# Side-chain swaps in a nanobody against a DUF3850 domain-containing protein

The target is a DUF3850 domain-containing protein from Micromonosporaceae.

Target sequence: MSNSDLPVEVGDVIKMSETDYRYGIGALRLRVQHVGDVSIEDGIRWVQLIGAQINYDGRDGVTRHIQARLVALLRPGAVIRPVRHTRPAPPAPPAHPQPREP

Starting nanobody (VHH), numbered sequentially rather than by an antibody scheme: QLQLVESGGGLVQPGGSLRLSCEASGSISNIISMAWYRQAPGKQRELVAWISSSGNIFYADSVKGRFTISRDNAKNTVYLQMNSLRPEDTAIYYCAAGVSRNGEFYQHWGKGTPVTVSS

This is the structural model for those sequences.
């Protein structure tokens, strides 16, 4: 149960439903600032996370300490990794350009 | 049941230092983290420093390099060493314990200790 084996790292954005983390009201988007301990309670693995809550306007808000279910962090789309500035190996390009890309 | 008692706050000049203490007593076995928060007038309470039961540590960017959290497990006490204090550090500082038990997780709060940084 090592933090280095976790599916989340500092800088990631996580998307959690109300039941994926404790405790708060409603869905949560969090920019991870710190990955804490993993604990087991009644067979459920919880990951302590500290991060900035992302507000409706997309800006970082208050820093929160939460526990997230490990299985929720493993779901596709739950963890969004920041885009690197280096060029990835290209797939076939999409058919729709992105004109607002500065 | 669980009690958190802060001490060490006061008035200090910019550039000065203070050491805050938070002693936990009572039902301490379910504590999985200890933290310092602060709240300035008209602002939301914000996390300053955090330490897990395994010694994993986090600092807010605004205090990193100036503040140090530490723990003495024999005394069930967490400390916040605050160096190079600035007027913007003026706030009520709260000790908080992350408590996990019976399928619940919540923060238990101390009463706070005021810190004023003023020339």
């Amino acid at each position: 149960m090592s933090n280095s084996d976790l599916p989340v790292e500092v800088g990631d954005v996580i998307k959690m439903s109300e039941t994926d983390y404790r405790y708060g009201i409603g869905a949560l988007r969090l920019r991870v600032q710190h990955v804490g301990d993993v604990s087991i309670e009644d067979g459920i693995r919880w990951v302590q996370l500290i991060g900035a809550q992302i507000n409706y306007d997309g800006r970082d808000g208050v820093t929160r300490h939460i526990q997230a279910r490990l299985v929720a962090l493993l779901r596709p789309g739950a963890v969004i990794r920041p885009v690197r500035h280096t060029r990835p190996a290209p797939p076939a390009p999409p058919a729709h350009p992105q004109p607002r890309e500065p | 049941q669980l009690q958190l008692v802060e001490s060490g706050g006061g008035l200090v000049q910019p550039g000065g230092s203070l050491r805050l203490s938070c002693e936990a007593s009572g039902s301490i076995s379910n504590i999985i983290s200890m933290a310092w928060y602060r709240q300035a007038p008209g602002k939301q309470r914000e996390l300053v420093a955090w330490i897990s039961s395994s010694g994993n540590i986090f600092y807010a960017d605004s205090v990193k390099g100036r503040f140090t959290i530490s723990r003495d497990n024999a005394k069930n006490t967490v400390y916040l060493q605050m160096n190079s204090l600035r007027p913007e550090d003026t706030a009520i500082y709260y000790c908080a314990a992350g408590v996990s038990r019976n399928g619940e997780f919540y923060q238990h709060w101390g009463k706070g200790t005021p810190v004023t940084v003023s020339s």

All structures here are computed, and every effect on binding is an estimate that no experiment has tested.

## CDR2, CDR1 and the target's strands

The first mutant carries F58H in CDR2, where the binder's Phe58 rests against target residues Gln33, His34, Ile50 and Thr63. The swap is predicted to be strongly deleterious, and the starting design remains the current lead. No reliable binding mode emerges for the mutant. Histidine keeps a flat ring but is smaller and more polar, so it probably makes a poor cover for the patch around the target's Ile50.

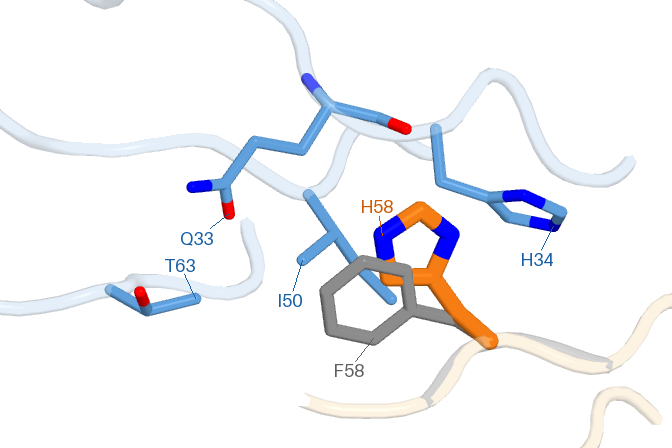
F58H laid onto the earlier design's pose, with the old side chain gray, the new one orange, and target residues Gln33, His34, Ile50 and Thr63 blue. The close-ups each come from a single predicted structure, whose polar contacts are dashed; only those that persist from model to model count as bonds in the text.

In CDR1, I32Y replaces an isoleucine that only grazes the target's Gln48 and Gln67. The predicted effect is severely deleterious, so Ile32 stays. The mutant cannot be placed on the target with confidence. A light contact need not mean spare room, and the long, rigid tyrosine may crowd the interface or disturb its own loop.

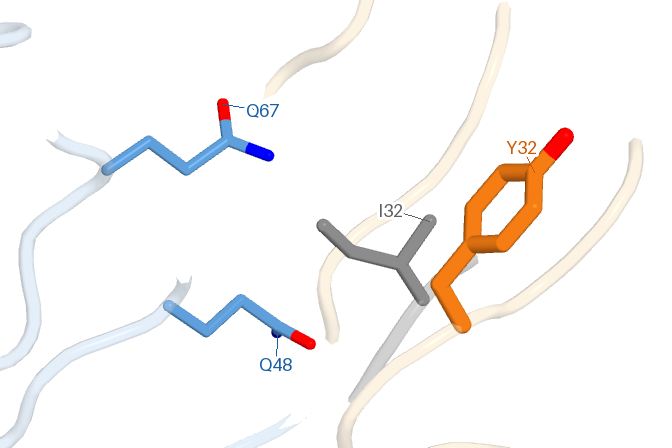
I32Y laid onto the earlier design's pose, beside target residues Gln48 and Gln67.

## Around the target's His65 and His34

Q107Y changes a CDR3 glutamine that makes only glancing contact with the target's His65. This swap is predicted to be beneficial, and the mutant becomes the current lead. Tyr107 both lies against His65 and forms a hydrogen bond with it. Tyrosine plausibly suits a histidine partner because it offers a broad ring for packing along with a hydroxyl that can donate or accept a hydrogen bond.

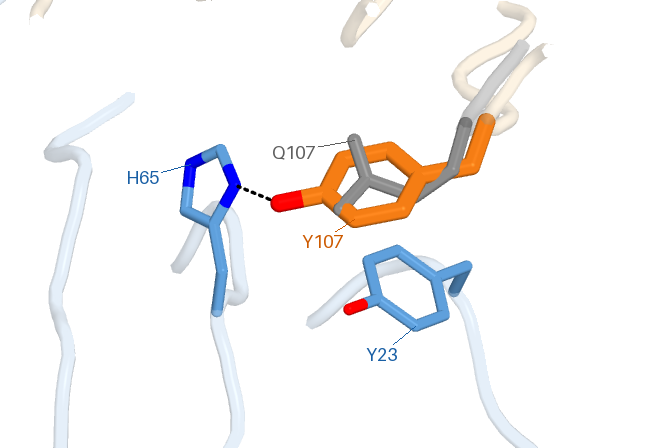
Q107Y with target residues Tyr23 and His65.

The binder's Asn56, in CDR2, hydrogen-bonds to the target's His34, and N56S shortens it. The prediction is neutral, so the current lead keeps asparagine. Ser56 bonds to the same histidine, which suggests that either small polar residue can do this job.

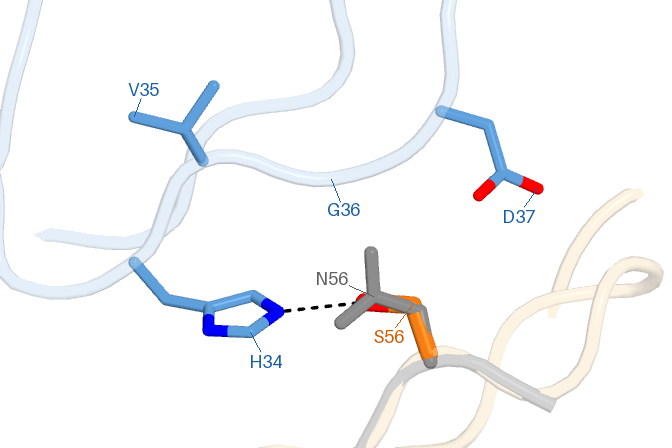
N56S with target residues His34, Val35, Gly36 and Asp37.

W50Q replaces the CDR2 tryptophan that spans the target's His34, Gln48, Ile50 and His65 and also hydrogen-bonds to His65. It is predicted to be highly deleterious and is set aside. No dependable complex is obtained. Glutamine can still donate a hydrogen bond, but it probably cannot replace the wide indole surface lying across these strands.

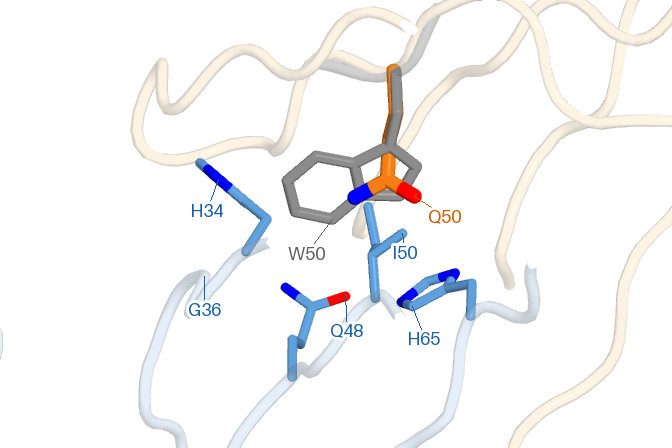
W50Q laid onto the earlier design's pose, with target residues His34, Gly36, Gln48, Ile50 and His65.

F58H is now made in the Tyr107 background, where the binder's Phe58 still contacts the target's Gln33, His34, Ile50 and Thr63. Once more the swap is predicted to be strongly deleterious, and phenylalanine stays. The mutant's placement is uncertain, so the added contact in CDR3 apparently cannot make up for a more polar ring here.

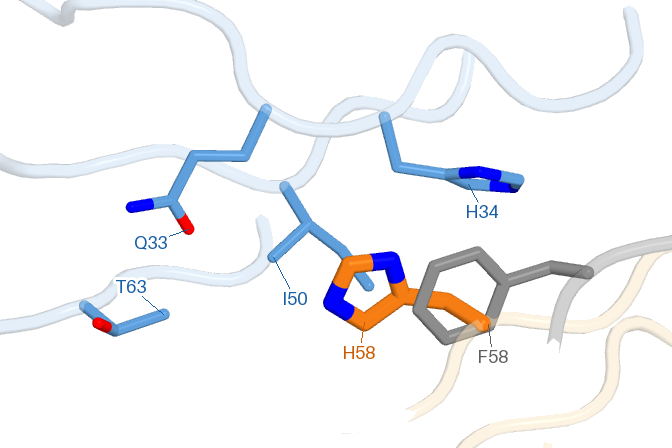
F58H with target residues Gln33, His34, Ile50 and Thr63.

Y107F removes just the hydroxyl from the binder's Tyr107, which packs against the target's His65 and hydrogen-bonds to it. A large deleterious effect is predicted, and the current lead retains tyrosine. The mutant has no well-defined binding mode. This points to the hydroxyl as important, although the lost bond may not be the whole explanation, since the starting design adopts a pose with Gln107 and no such bond.

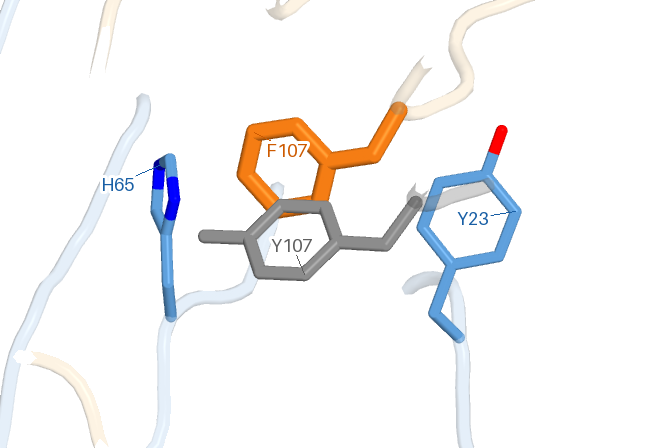
Y107F with target residues Tyr23 and His65.

## CDR3 and the polar contacts of CDR2

R101V exchanges a long, positive CDR3 side chain for a short, nonpolar one, at a position where Arg101 only brushes the target's Glu41. The swap is predicted to be neutral and is not carried forward. Val101 touches Glu41 just as lightly. Opposite charges near each other do not always form a useful salt bridge, and this pair seems to contribute little.

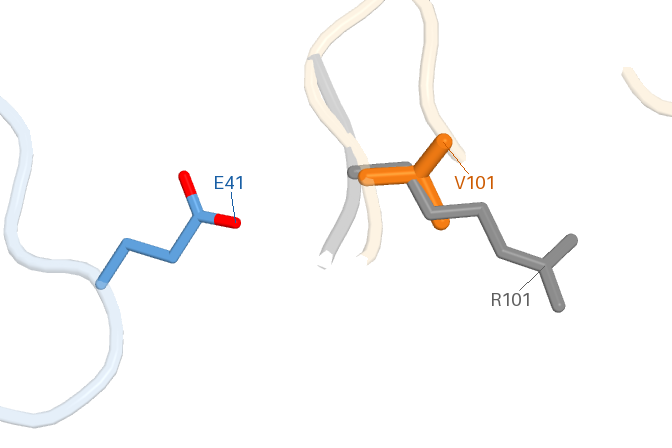
R101V with target residue Glu41.

N56H puts a ring in place of the CDR2 asparagine that hydrogen-bonds to the target's His34. The prediction is sharply deleterious, so Asn56 remains. The nanobody shifts on the target, and His56 skims target residues Asn3, His34, Val35, Gly36 and Asp37 without making the hydrogen bond. Given that serine is tolerated, the position probably needs a compact polar group, and histidine may be too bulky to line one up.

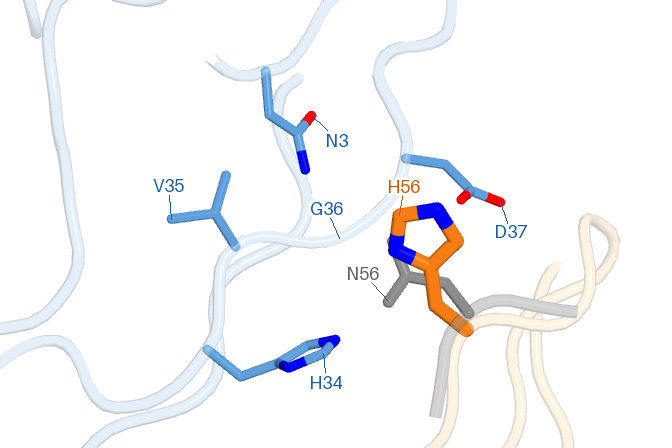
N56H with target residues Asn3, His34, Val35, Gly36 and Asp37.

With Y107R, arginine takes the place of the tyrosine that lies against the target's His65 and bonds to it. This mutant is predicted to be strongly deleterious and is dropped. It yields no trustworthy pose. Arginine has a flat end and several hydrogen-bond donors, but its flexibility and positive charge likely make it a poor substitute for a rigid, neutral ring.

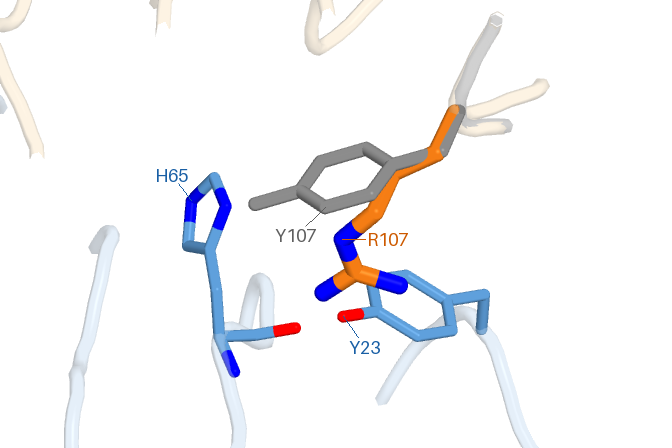
Y107R laid onto the earlier design's pose, with target residues Tyr23 and His65.

G98A adds a methyl group to a CDR3 glycine that has no consistent contact with the target. The swap is predicted to be beneficial and joins Q107Y in the current lead. Ala98 lightly touches the target's His65, while the binder's Trp50 loses its hydrogen bond to that residue. These contacts alone hardly explain the gain. Alanine may fill a small gap or steady the loop, since it allows fewer backbone shapes than glycine.

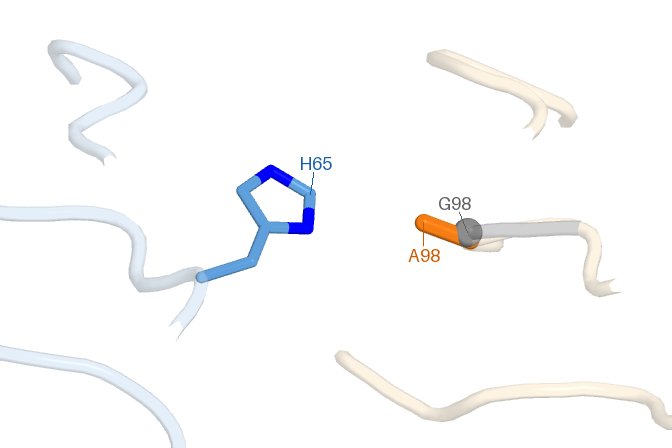
G98A with target residue His65, the old binder laid onto the new pose.

## CDR2 from the target's Ile50 to Asp37

W50H puts a smaller ring where the binder's Trp50 still covers the target's His34, Gln48, Ile50 and His65. The result is predicted to be severely deleterious, and tryptophan is kept. The mutant finds no convincing position on the target. Because the current lead already lacks the Trp50 hydrogen bond, lost packing area is the likelier cause.

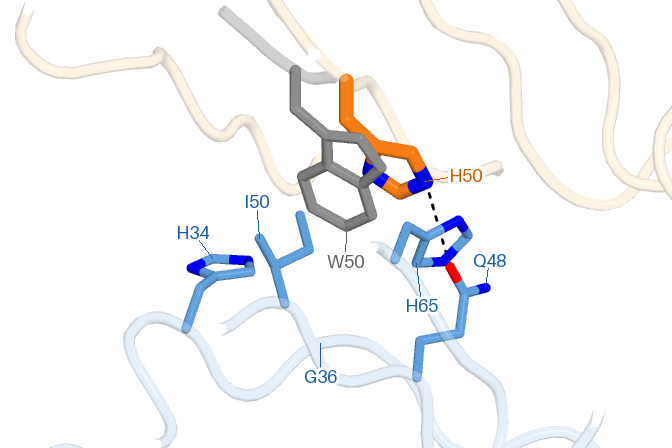
W50H with target residues His34, Gly36, Gln48, Ile50 and His65.

In the current lead, Phe58 sits against the target's Gln33, His34 and Ile50, and F58I trades its ring for a branched aliphatic side chain. Predicted to be highly deleterious, the swap is left behind. No reliable complex is modelled. Isoleucine is nonpolar without being flat, and histidine is flat but polar, so together they suggest that this site favors a residue that is both flat and nonpolar.

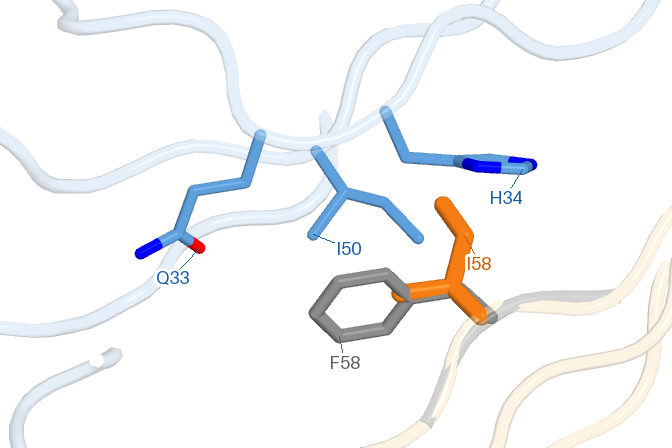
F58I laid onto the earlier design's pose, with target residues Gln33, His34 and Ile50.

S53R introduces a positive charge at a CDR2 serine that has only marginal contact with the target's Asp37. Its predicted effect is neutral, and Ser53 stays. Arg53 also just grazes Asp37. The position seems to have room for a long side chain, perhaps because it points toward solvent rather than at the carboxylate.

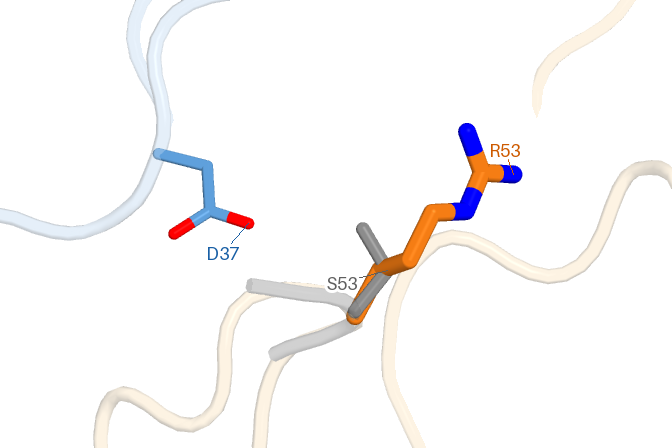
S53R with target residue Asp37.

W50L substitutes leucine for the binder's tryptophan where it meets target residues His34, Gln48, Ile50 and His65. The swap is predicted to be strongly deleterious, leaving the current lead unchanged. The binding mode becomes uncertain. Leucine, histidine and glutamine differ in polarity but are all smaller than tryptophan, which again implicates the size and shape of the indole.

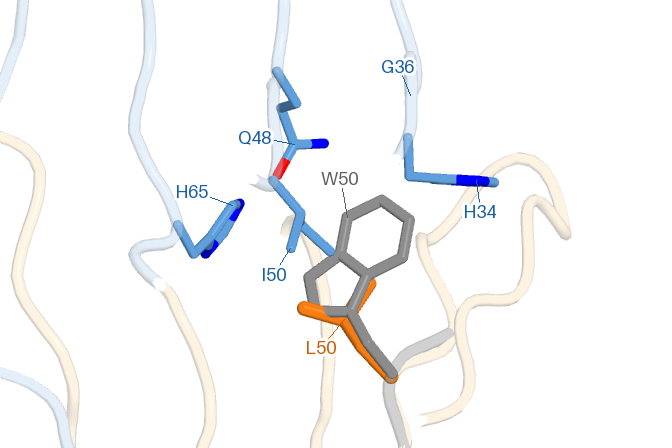
W50L laid onto the earlier design's pose, with target residues His34, Gly36, Gln48, Ile50 and His65.

The binder's Ser52 hydrogen-bonds to the target's Asp37, and S52H enlarges this CDR2 residue. A heavily deleterious effect is predicted, so serine is retained. The mutant cannot be positioned reliably. A short hydroxyl is a good partner for a nearby carboxylate, and a histidine ring probably cannot fit the same space while preserving the bond.

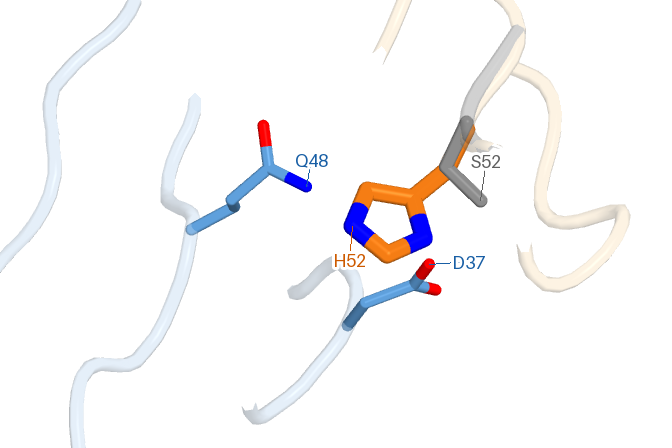
S52H laid onto the earlier design's pose, with target residues Asp37 and Gln48.

## The base of CDR3 and the rings around the target's His65

H108L alters a residue at the end of CDR3 that makes no lasting contact with the target. The swap is predicted to be beneficial and enters the current lead alongside G98A and Q107Y. Leu108 has no steady contact either, but the pose shifts. The binder's Phe105 gains packing against the target's Glu41 and Trp46. Meanwhile, binder Ile32 loses contact with target Gln48 and Gln67, and binder Phe58 with target Gln33. The effect appears indirect, perhaps through the way CDR3 sits, and the contacts do not reveal its cause.

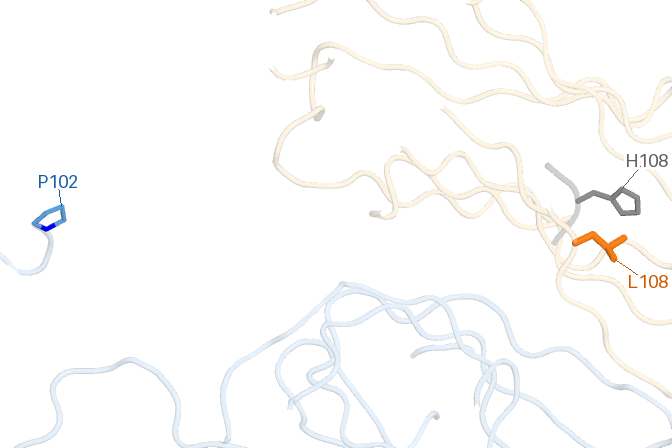
H108L with target residue Pro102.

Y107A trims the binder's Tyr107, which now packs against the target's Tyr23 as well as His65 and keeps its hydrogen bond to His65. The prediction is severely deleterious, and tyrosine stays. No credible pose is found. A methyl group presumably reaches neither target ring well, and it offers no replacement for the hydroxyl.

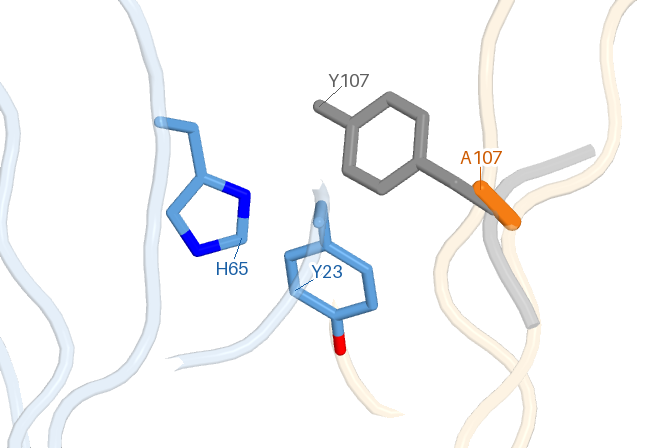
Y107A laid onto the earlier design's pose, with target residues Tyr23 and His65.

W50Q is made again, now with Ala98 and Leu108 present and the binder's Trp50 still lying across target residues His34, Gln48, Ile50 and His65. It is predicted to be strongly deleterious here too, so the current lead stands. As before, the mutant has no dependable binding mode. The changes in CDR3 do not appear to lessen the need for the large ring in CDR2.

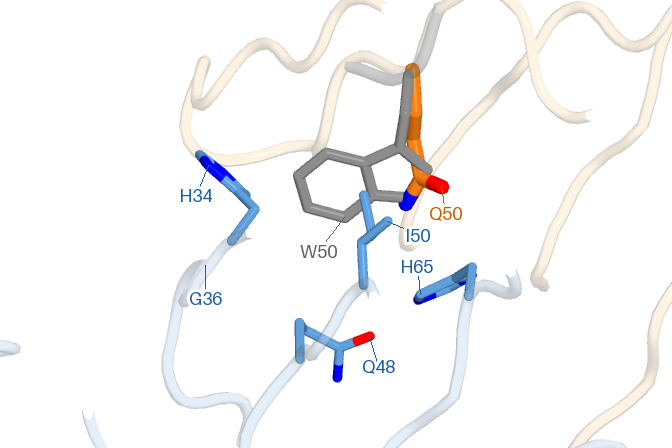
W50Q laid onto the earlier design's pose, among target residues His34, Gly36, Gln48, Ile50 and His65.

## The interface as a whole

The best design of the series is G98A/Q107Y/H108L. Together these swaps are predicted to be strongly beneficial relative to the start, and the interface is modelled with confidence.

Its sequence: QLQLVESGGGLVQPGGSLRLSCEASGSISNIISMAWYRQAPGKQRELVAWISSSGNIFYADSVKGRFTISRDNAKNTVYLQMNSLRPEDTAIYYCAAAVSRNGEFYYLWGKGTPVTVSS

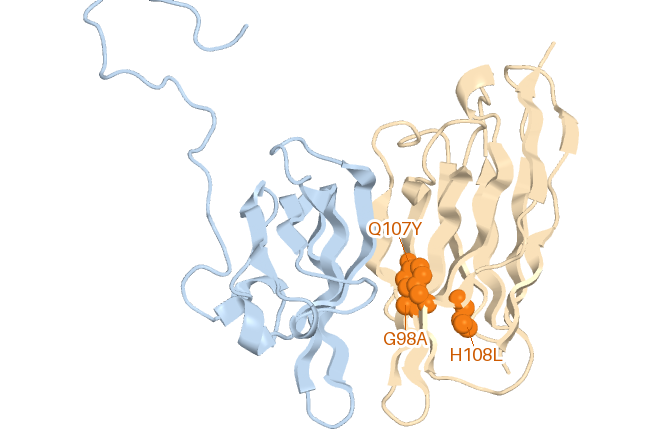
The whole final complex, with the target pale blue, the binder pale orange, and the side chains that differ from the start as orange spheres.

Against this target, the predictions favor aromatic side chains spread over the strands and adjoining loops. The binder's Trp50 covers target His34, Gln48, Ile50 and His65, and its Phe58 supplies a nonpolar ring against target His34, Ile50 and Thr63. Binder position 107 favors tyrosine, which packs against target Tyr23 and His65 and hydrogen-bonds to the latter. The binder's Phe105 meets target Arg22, Glu41, Trp46 and Gln67, while framework residues Gln44 and Leu47 extend the contact over target Val62, Ile50 and Thr63, although no swap tests these three positions.

Around the rings, the predictions favor small polar binder residues: serine at 52 for target Asp37, and asparagine or serine at 56 for target His34. Further modelled hydrogen bonds, also untested by swaps, join binder Ser54 to target Asp37, and binder Asn30 and Ser100 to target Glu41. In CDR3, alanine is preferred at 98, where it rests against target Tyr23 in the final complex, and leucine at 108, where it probably acts indirectly.

Arginine at binder position 53 or 101 brings no predicted advantage, despite the acidic target residues nearby. The changes to avoid in the binder, by these predictions, are shrinking Trp50, making Phe58 polar or aliphatic, removing the ring or hydroxyl of Tyr107, and putting bulky rings at positions 32, 52 or 56.